The target is the ABC-2 type transport system ATP-binding protein from Kandleria.

Target sequence: MFTLNKGALDALHISHLTKSYKDHKVIDDLSFTFNKRGITIIVGVNGSGKTTLFNLINDLVDKDEGTITLSSLSDEDKKKECFYIPSDFYLPGKEYVDFILSRYPYSNKENVNWLIHLLDFDEAYHKLIETYSYGMKKKIQIIAAIASNTHYIFADEVFNGLDFETVLLLEELFQKLSNKRAFVLITHEMHLIQRFDCDCYMMKEGKLYHVEDDPLKMIEEIKEEKTYQEKRELIDEHVMSL

Starting binder sequence: MMSLPELFAVLNIIFDQIEAEYPGLSNDAVDDEAIKRMNEYQKQYPPDERLSDDELLEGSIQMRHWRQLL

The two are predicted to dock like this:
């Protein structure tokens, strides 16, 4: 039974989440509660744990410790409320949207057609996905995510590969939809923080830290990372010889 | 070097094998076994053309995500 009013689903809650690969803690005793609605932006350097966090939330890798809960939903029902757009994408075949939406009980296929038109995707939608550019693959995943009507959308680098006008339209659309749904966006593009009414977090050494929506402060946090400092030292050692 | 289509085609076969041989393995255990088998597979390539364990892990997770959607 589908209902548009799910009794105000609680937020997605992470408690003491830990994940290691070969003795390296990629997520380190992380506790965090996502907003029930609105836009959350997560930034950080590569290797800070952002993609691993999304893989854990979407049950693609095993957690070592902790819990990830959404209301009193079972793990199976939690998956039906979360849509994941990964940074890299390979999908063979056509009719992707119809196939994917069959997995989401609250989906509304009537929204697909106007979204196709909005994104100038009318002709591309009928072509084989193997012929899609990176940006076209992002557009079709965005269409599916919006039409899925899931409570959460987790998206990694969702605007990469899109032309500027499309990005502006999607920013407006996401902000309007965020009155009812929660968007959690991983990005390296610091200026996006200023384009949304959002909360922003830095992922650093397997933990999340709230940051101001000031790009200069975000840049300073990135520059404090150990790996950045090491490369800065290489520049300092060699720049005078260029 | 192995293309993404080749990587996913070989991983798909490897996952079918792992499921048949070791039903009920955790996601991480499946990935570990898949990386092991992919490293054997890619011995046919010169060492400087081989994908790293991190790249294989990323591919393995992506392929499992795709298979879960089926």
């Amino acid at each position: 039974m589908f209902t548009l009013n799910k009794g105000a689903l609680d937020a997605l809650h992470i408690s003491h989440l830990t994940k290691s690969y070969k003795d390296h803690k990629v997520i380190d005793d992380l506790s965090f509660t996502f907003n029930k609605r609105g836009i959350t932006i997560i930034v950080g350097v590569n290797g800070s744990g952002k993609t691993t966090l999304f893989n854990l939330i979407n049950d693609l890798v095993d957690k070592d410790e902790g819990t990830i809960t959404l209301s009193s939903l079972s793990d199976e029902d939690k998956k039906k409320e979360c849509f994941y757009i990964p940074s890299d994408f390979y999908l063979p075949g056509k009719e992707y949207v119809d196939f994917i939406l069959s997995r989401y009980p609250y989906s509304n296929k009537e929204n697909v057609n106007w979204l196709i038109h909005l994104l100038d995707f009318d002709e591309a939608y009928h072509k084989l996905i193997e012929t899609y550019s990176y940006g076209m693959k992002k557009k079709i995943q965005i269409i599916a995510a919006i039409a899925s009507n899931t409570h959460y959308i987790f998206a990694d680098e969702v605007f990469n590969g899109l032309d500027f006008e499309t990005v502006l339209l999607l920013e407006e659309l996401f902000q309007k939809l965020s009155n009812k749904r929660a968007f959690v966006l991983i990005t390296h593009e610091m200026h996006l923080i200023q384009r949304f009414d959002c909360d922003c977090y830095m992922m650093k050494e397997g933990k999340l830290y709230h940051v101001e929506d000031d790009p200069l402060k975000m840049i300073e946090e990135i520059k404090e990372e150990k790996t950045y400092q090491e490369k800065r030292e290489l520049i300092d050692e060699h720049v005078m010889s260029l | 070097m192995m293309s993404l289509p080749e990587l996913f085609a070989v991983l798909n076969i490897i996952f079918d094998q792992i499921e048949a041989e070791y039903p009920g393995l955790s996601n991480d255990a499946v990935d570990d076994e898949a990386i092991k088998r992919m490293n054997e597979y890619q011995k046919q390539y010169p060492p400087d053309e081989r994908l790293s364990d991190d790249e294989l892990l990323e591919g393995s997770i992506q392929m499992r995500h795709w298979r879960q959607l089926l």

All structures and binding effects described here are computed, not measured.

Q: What does A29→L, in the binder's second helix, do to the starting design?

A: The candidate is predicted to bind about as tightly as before. A29 only grazes target D62, and the larger leucine finds no lasting partner, so its added nonpolar surface seems to go unused. The starting design remains the parent, the best design so far, on which each candidate is built.

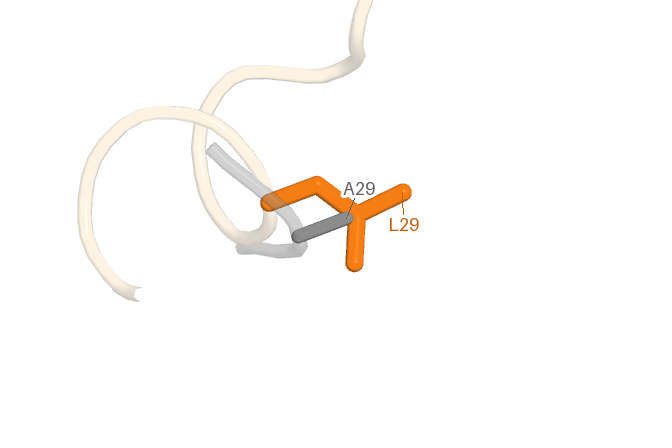
A29→L is shown with the old side chain gray and the new one orange; target residues, blue in close-ups, are too distant to appear here. In every panel, a dashed line is a polar contact in that particular model; only those that persist from model to model count as bonds in the text.

Q: How does the binder fare with H65→V, Q68→S and L69→D in its third helix?

A: It is predicted to bind much more weakly, and the parent stays. In the parent, H65 rests against target L60 and Y84, L69 touches target I100, and the backbones of Q68 and L69 hydrogen-bond to target R103. The candidate cannot be placed reliably, so its contacts are unknown. A charged aspartate beside nonpolar I100 is a plausible cost, but the three mutations share the result.

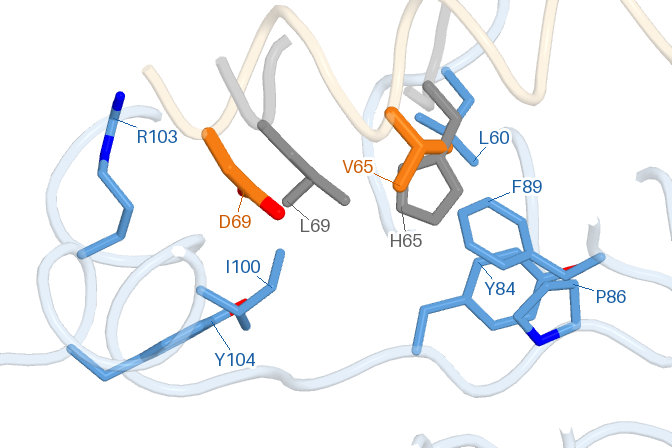
L69→D and H65→V are shown with target L60, Y84, F89, I100 and R103.

Q: What follows from the binder loop mutations G24→N and S26→G, together with W66→F in the third helix?

A: Predicted binding is essentially unchanged, and none is kept. Position 24 has no stable contact either way. G26 loses the serine's hydrogen bond to target D62, while binder N27 gains one. F66 keeps the tryptophan's contact with target P92 and adds target Y90 and F99, but binder L57 leaves target Y21. These gains and losses may cancel.

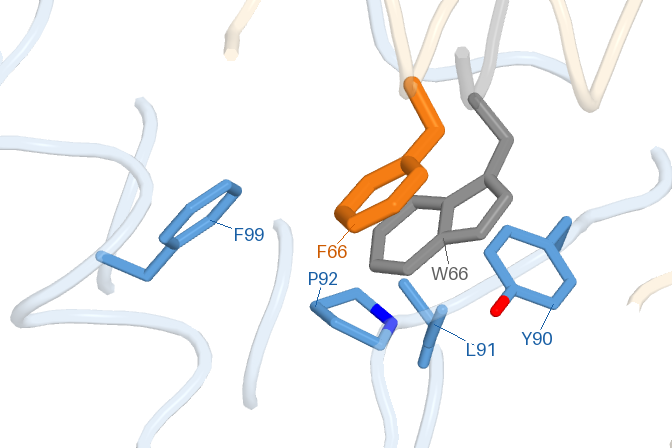
W66→F is shown with target Y90, L91, P92 and F99.

Q: What happens when D28→N in the binder's second helix joins R64→W and H65→N in the third?

A: This candidate is predicted to bind far more weakly and is set aside. The parent's D28 forms a salt bridge with target K19 and hydrogen bonds with target D62. Binder R64 hydrogen-bonds to the backbone of target L60, which binder H65 also touches. The mutations remove the salt bridge's negative charge and reshape both residues beside L60, but with no dependable model of the complex, the loss cannot be traced to any one.

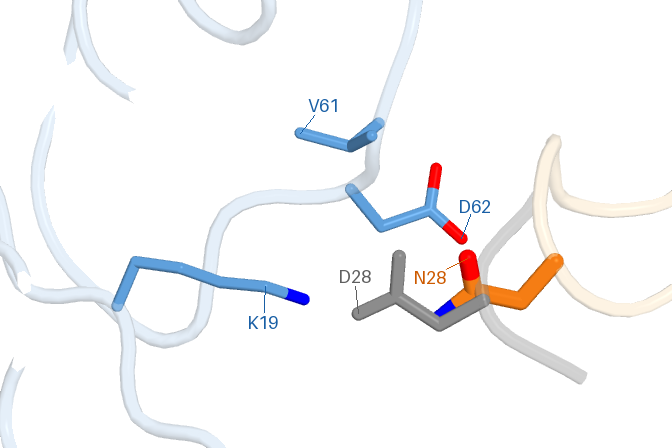
D28→N is shown with target K19, V61 and D62.

Q: What does the binder mutation H65→V do alone?

A: It leaves predicted binding about level, so the parent keeps H65. Valine still touches target L60 and trades target Y84 for F89, while binder R64 also settles against L60. A small nonpolar side chain apparently serves this hydrophobic patch as well as histidine. The earlier loss with H65→V therefore probably involves Q68→S, L69→D or the combination.

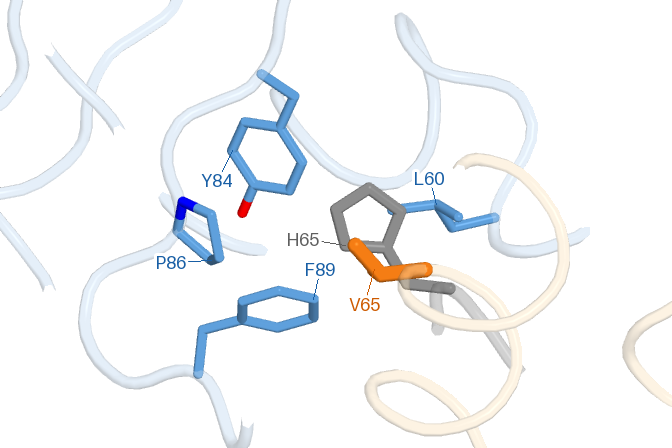
H65→V is shown with target L60, Y84, P86 and F89.

Q: How does F8→V, in the binder's first helix, compare with the parent?

A: The two are predicted to bind about equally, and F8 stays. The phenylalanine ring lies against target Y90, whereas the shorter valine only brushes target P92. That aromatic contact seems to contribute little in this parent.

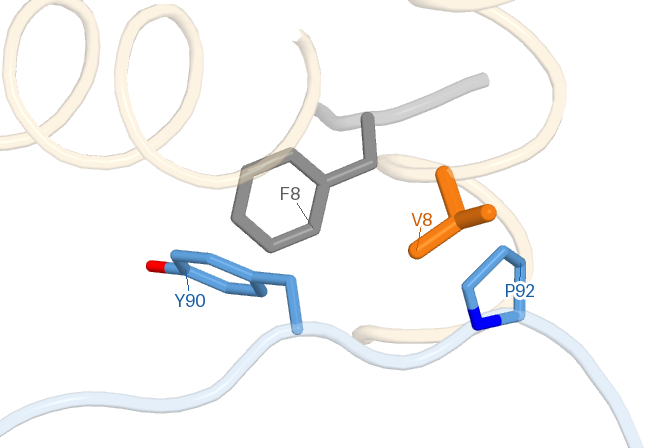
F8→V is shown with target Y90 and P92.

Q: What is the effect of L57→I and L69→H, both in the binder's third helix?

A: The candidate is predicted to bind much more weakly, so both leucines remain. In the parent, L57 meets target Y21 and L69 meets target I100; the candidate has no trustworthy bound arrangement. Isoleucine branches nearer the backbone and histidine is more polar, so either could disturb nonpolar packing. Position 69 is again involved in a large loss, though not in isolation.

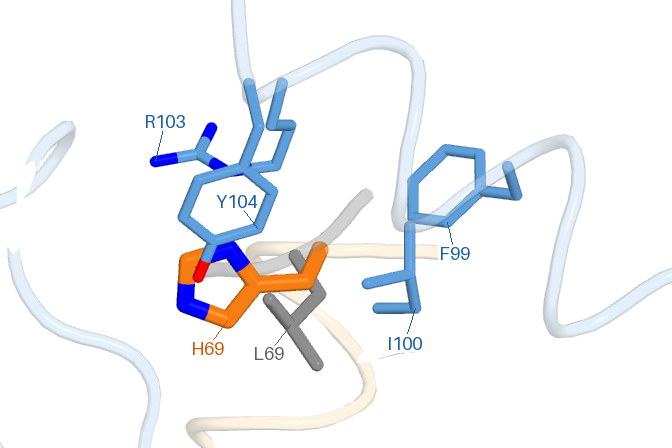
L69→H is shown with target F99, I100, R103 and Y104.

Q: What comes of I61→F, in the middle of the same helix?

A: The binder is predicted to bind more weakly, and the mutation is dropped. I61 nestles against target L60 and V61, a good match of aliphatic side chains. A larger, rigid ring may not fit there, although the candidate's placement is too uncertain to show a clash.

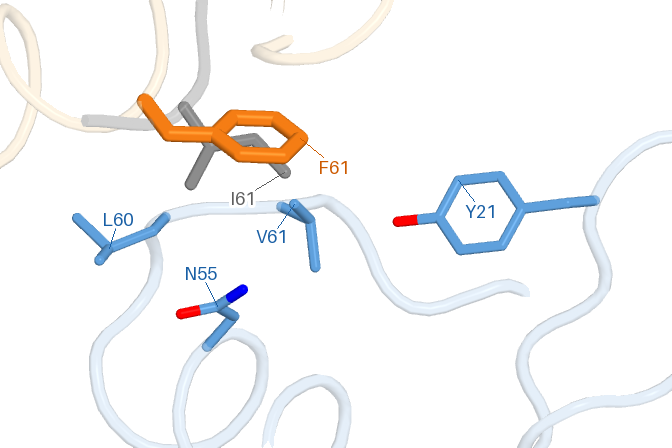
I61→F is shown with target Y21, N55, L60 and V61.

Q: What does the binder loop mutation S26→G do by itself?

A: Predicted binding hardly moves, and the parent is retained. Glycine lacks the hydroxyl of serine, and the hydrogen bond to target D62 gives way to a glancing contact. That bond appears dispensable, perhaps because water can satisfy the same groups.

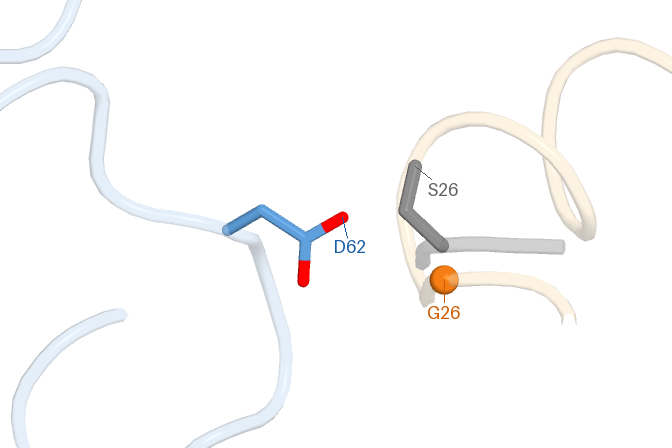
S26→G is shown with target D62.

Q: How does the binder respond to D28→F in its second helix?

A: It is predicted to bind about as well as the parent, which keeps D28. Of the aspartate's contacts, F28 retains only the hydrogen bond from its own backbone to target D62. The salt bridge to target K19 goes, but so does the crowding of negative charge near target D62 and D64.

Elsewhere, binder L4 gains target Y90, binder N27 shifts its packing from target L60 to D62 and adds a hydrogen bond there, and binder S26 and L57 lose their links to target D62 and Y21. Reduced repulsion and the new contacts may offset the losses.

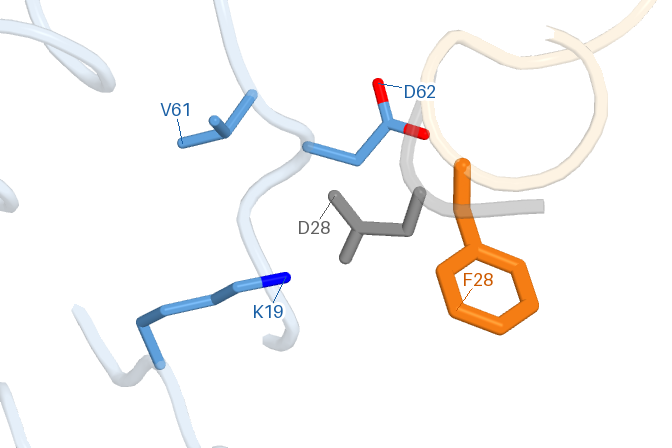
D28→F is shown with target K19, V61 and D62.

Q: What results from N12→D and I13→E in the binder's first helix?

A: The candidate is predicted to bind much more tightly and becomes the parent. Neither position has a persistent target contact before or after. Elsewhere, binder R64 gains packing against target L60, and binder L69 against target F89. The added negative charges might alter long-range electrostatics or how the helices sit, but direct contacts do not explain so large a gain, and neither mutation can be credited alone.

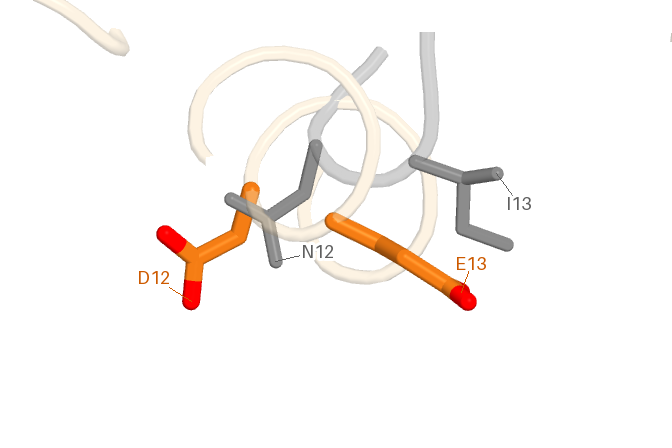
N12→D and I13→E are shown, with no target residue near enough to draw.

Q: How does this parent fare with L57→A, Q62→V and L69→V in its third helix?

A: With these mutations it is predicted to bind far more weakly, so none carries forward. The parent's L57 touches target Y21, its Q62 hydrogen-bonds to the backbone of target Y90, and its L69 sits among target F89, I100 and Y104. No reliable complex emerges for the candidate. Shortening both leucines may leave gaps, and valine both lacks glutamine's amide and is less suited to a helix.

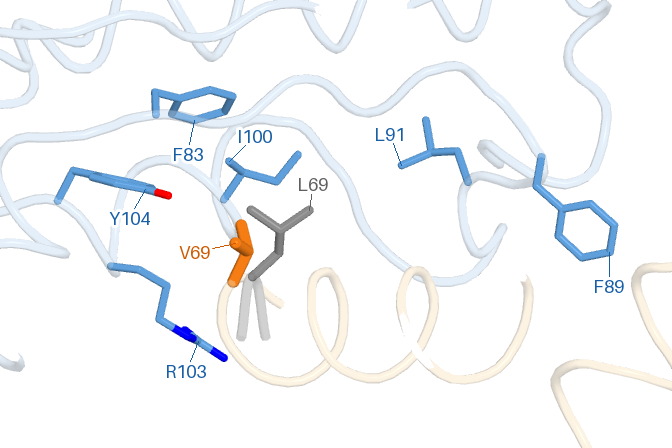
L69→V is shown with target F89, L91, I100, R103 and Y104.

Q: What does L70→Q do at the binder's C-terminal end?

A: This candidate is predicted to bind more tightly and takes over as parent. Both residues hydrogen-bond through their backbone to target R103. The leucine's packing against target F99 is absent in this model, as is that of binder W66 against target L91, so the contacts do not account for the gain. A polar side chain may simply suit a chain end open to water.

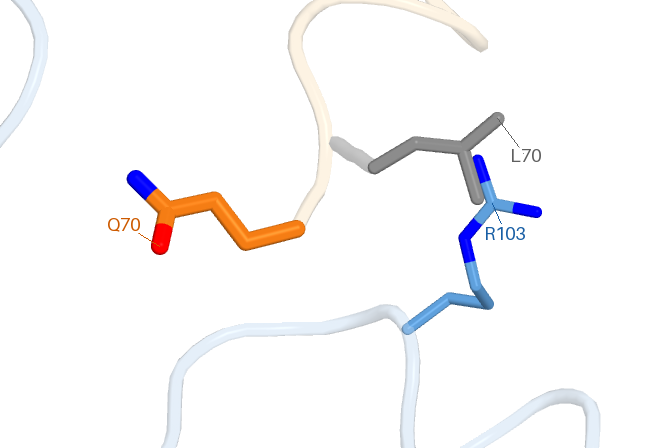
L70→Q is shown with target R103, the old binder overlaid on the new pose.

Q: What happens with L4→P, N27→M and R64→T, in the binder's first, second and third helices respectively?

A: The resulting binder is predicted to bind more tightly, and all three pass into the new parent. M27 gives up the asparagine's hydrogen bond to the backbone of target D59, but lies along target D59, L60, V61 and D62 and keeps its own backbone bond to D62. T64 still touches target L60, without the arginine's hydrogen bond.

P4 only skims target Y90, where leucine made fuller contact. Binder F8 gains target P92, and binder Q62 loses its bond to the backbone of target Y90. Broader packing by the flexible methionine could outweigh the lost bonds, though its share is not isolated.

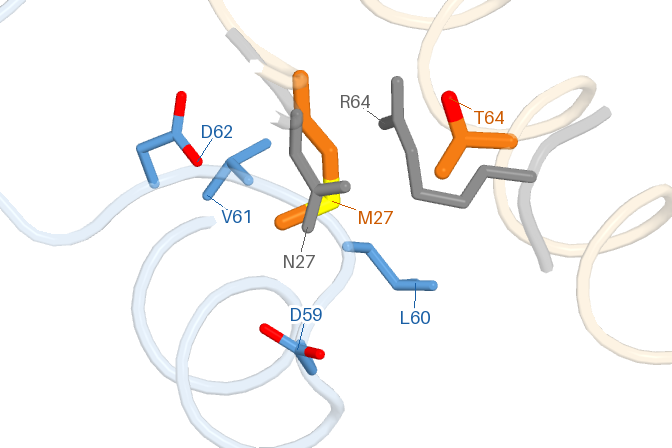
N27→M and R64→T are shown with target D59, L60, V61 and D62.

Q: What is the effect of F8→Y in the binder's first helix together with Q70→Y at its end?

A: There is no clear change in predicted binding, and the parent stands. Y8 keeps target Y90 but loses target P92, while binder Q62 regains its bond to the Y90 backbone. Y70 touches target F99 and bonds through its backbone to target R103, as Q70 already does in this parent's model. The ring seems to add little.

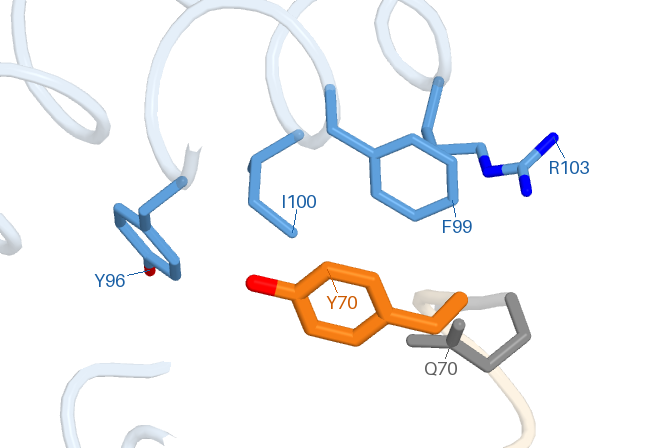
Q70→Y is shown with target Y96, F99, I100 and R103.

Q: How does D28→K, in the binder's second helix, compare with the parent?

A: It is predicted to bind much more weakly, and D28 stays. K28 keeps only its backbone hydrogen bond to target D62. The salt bridge with target K19 disappears, as does the bond from binder S26 to target D62, although binder Q62 again bonds to the backbone of target Y90. Phenylalanine loses the same salt bridge without a clear penalty in an earlier parent, so that loss alone is an unlikely explanation. Repulsion between the new lysine and target K19 may be the difference, despite the acidic target residues nearby.

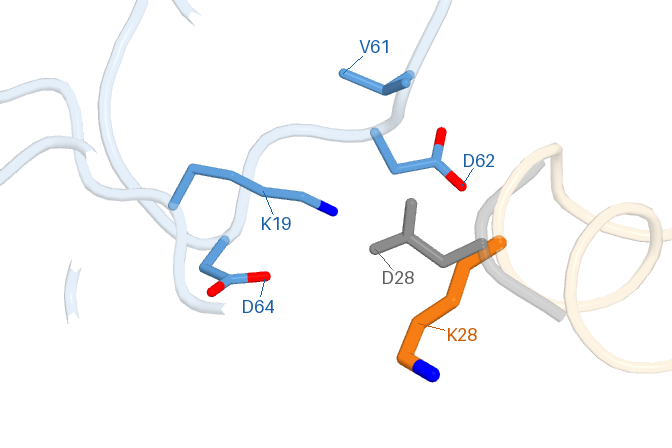
D28→K is shown with target K19, V61, D62 and D64.

The best design overall carries L4→P, N12→D, I13→E, N27→M, R64→T and L70→Q. It is predicted to bind much more tightly than the starting design, and its interface is modelled with confidence.

Final binder sequence: MMSPPELFAVLDEIFDQIEAEYPGLSMDAVDDEAIKRMNEYQKQYPPDERLSDDELLEGSIQMTHWRQLQ

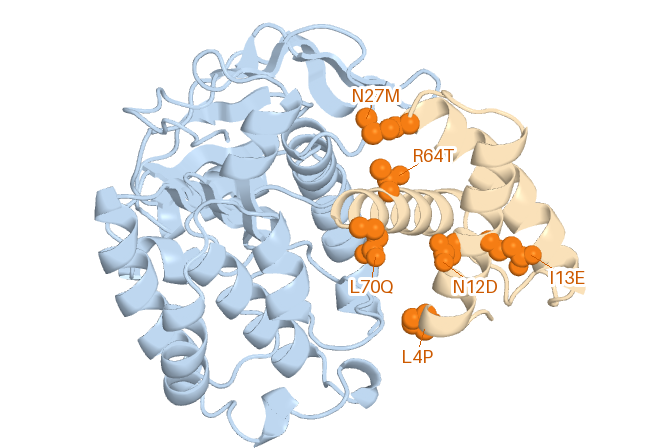
The whole final complex is shown with the target pale blue, the binder pale orange and the side chains that differ from the start as orange spheres.

For this target, the predictions favor a largely nonpolar face on the binder's third helix: L57 against target Y21, I61 against target L60 and V61, and L69 against target I100. Isoleucine is preferred over phenylalanine at 61. Leucine is the safest choice at 57 and 69, since every candidate replacing either is predicted to bind far more weakly, though always with other mutations present. Binder position 65 accepts histidine or valine, and 66 appears to accept either tryptophan or phenylalanine beside target P92.

Along the target loop from D59 to D62, the favored design uses methionine at binder position 27 and threonine at 64 for packing, with aspartate at 28 reaching target K19. The predictions also favor the acidic pair at binder positions 12 and 13 and glutamine at 70, for reasons the contacts leave open, while positions 8, 26 and 29 tolerate the substitutions tried. They argue against lysine at 28, a bulky ring at 61, and combinations that shorten L69 or make it polar.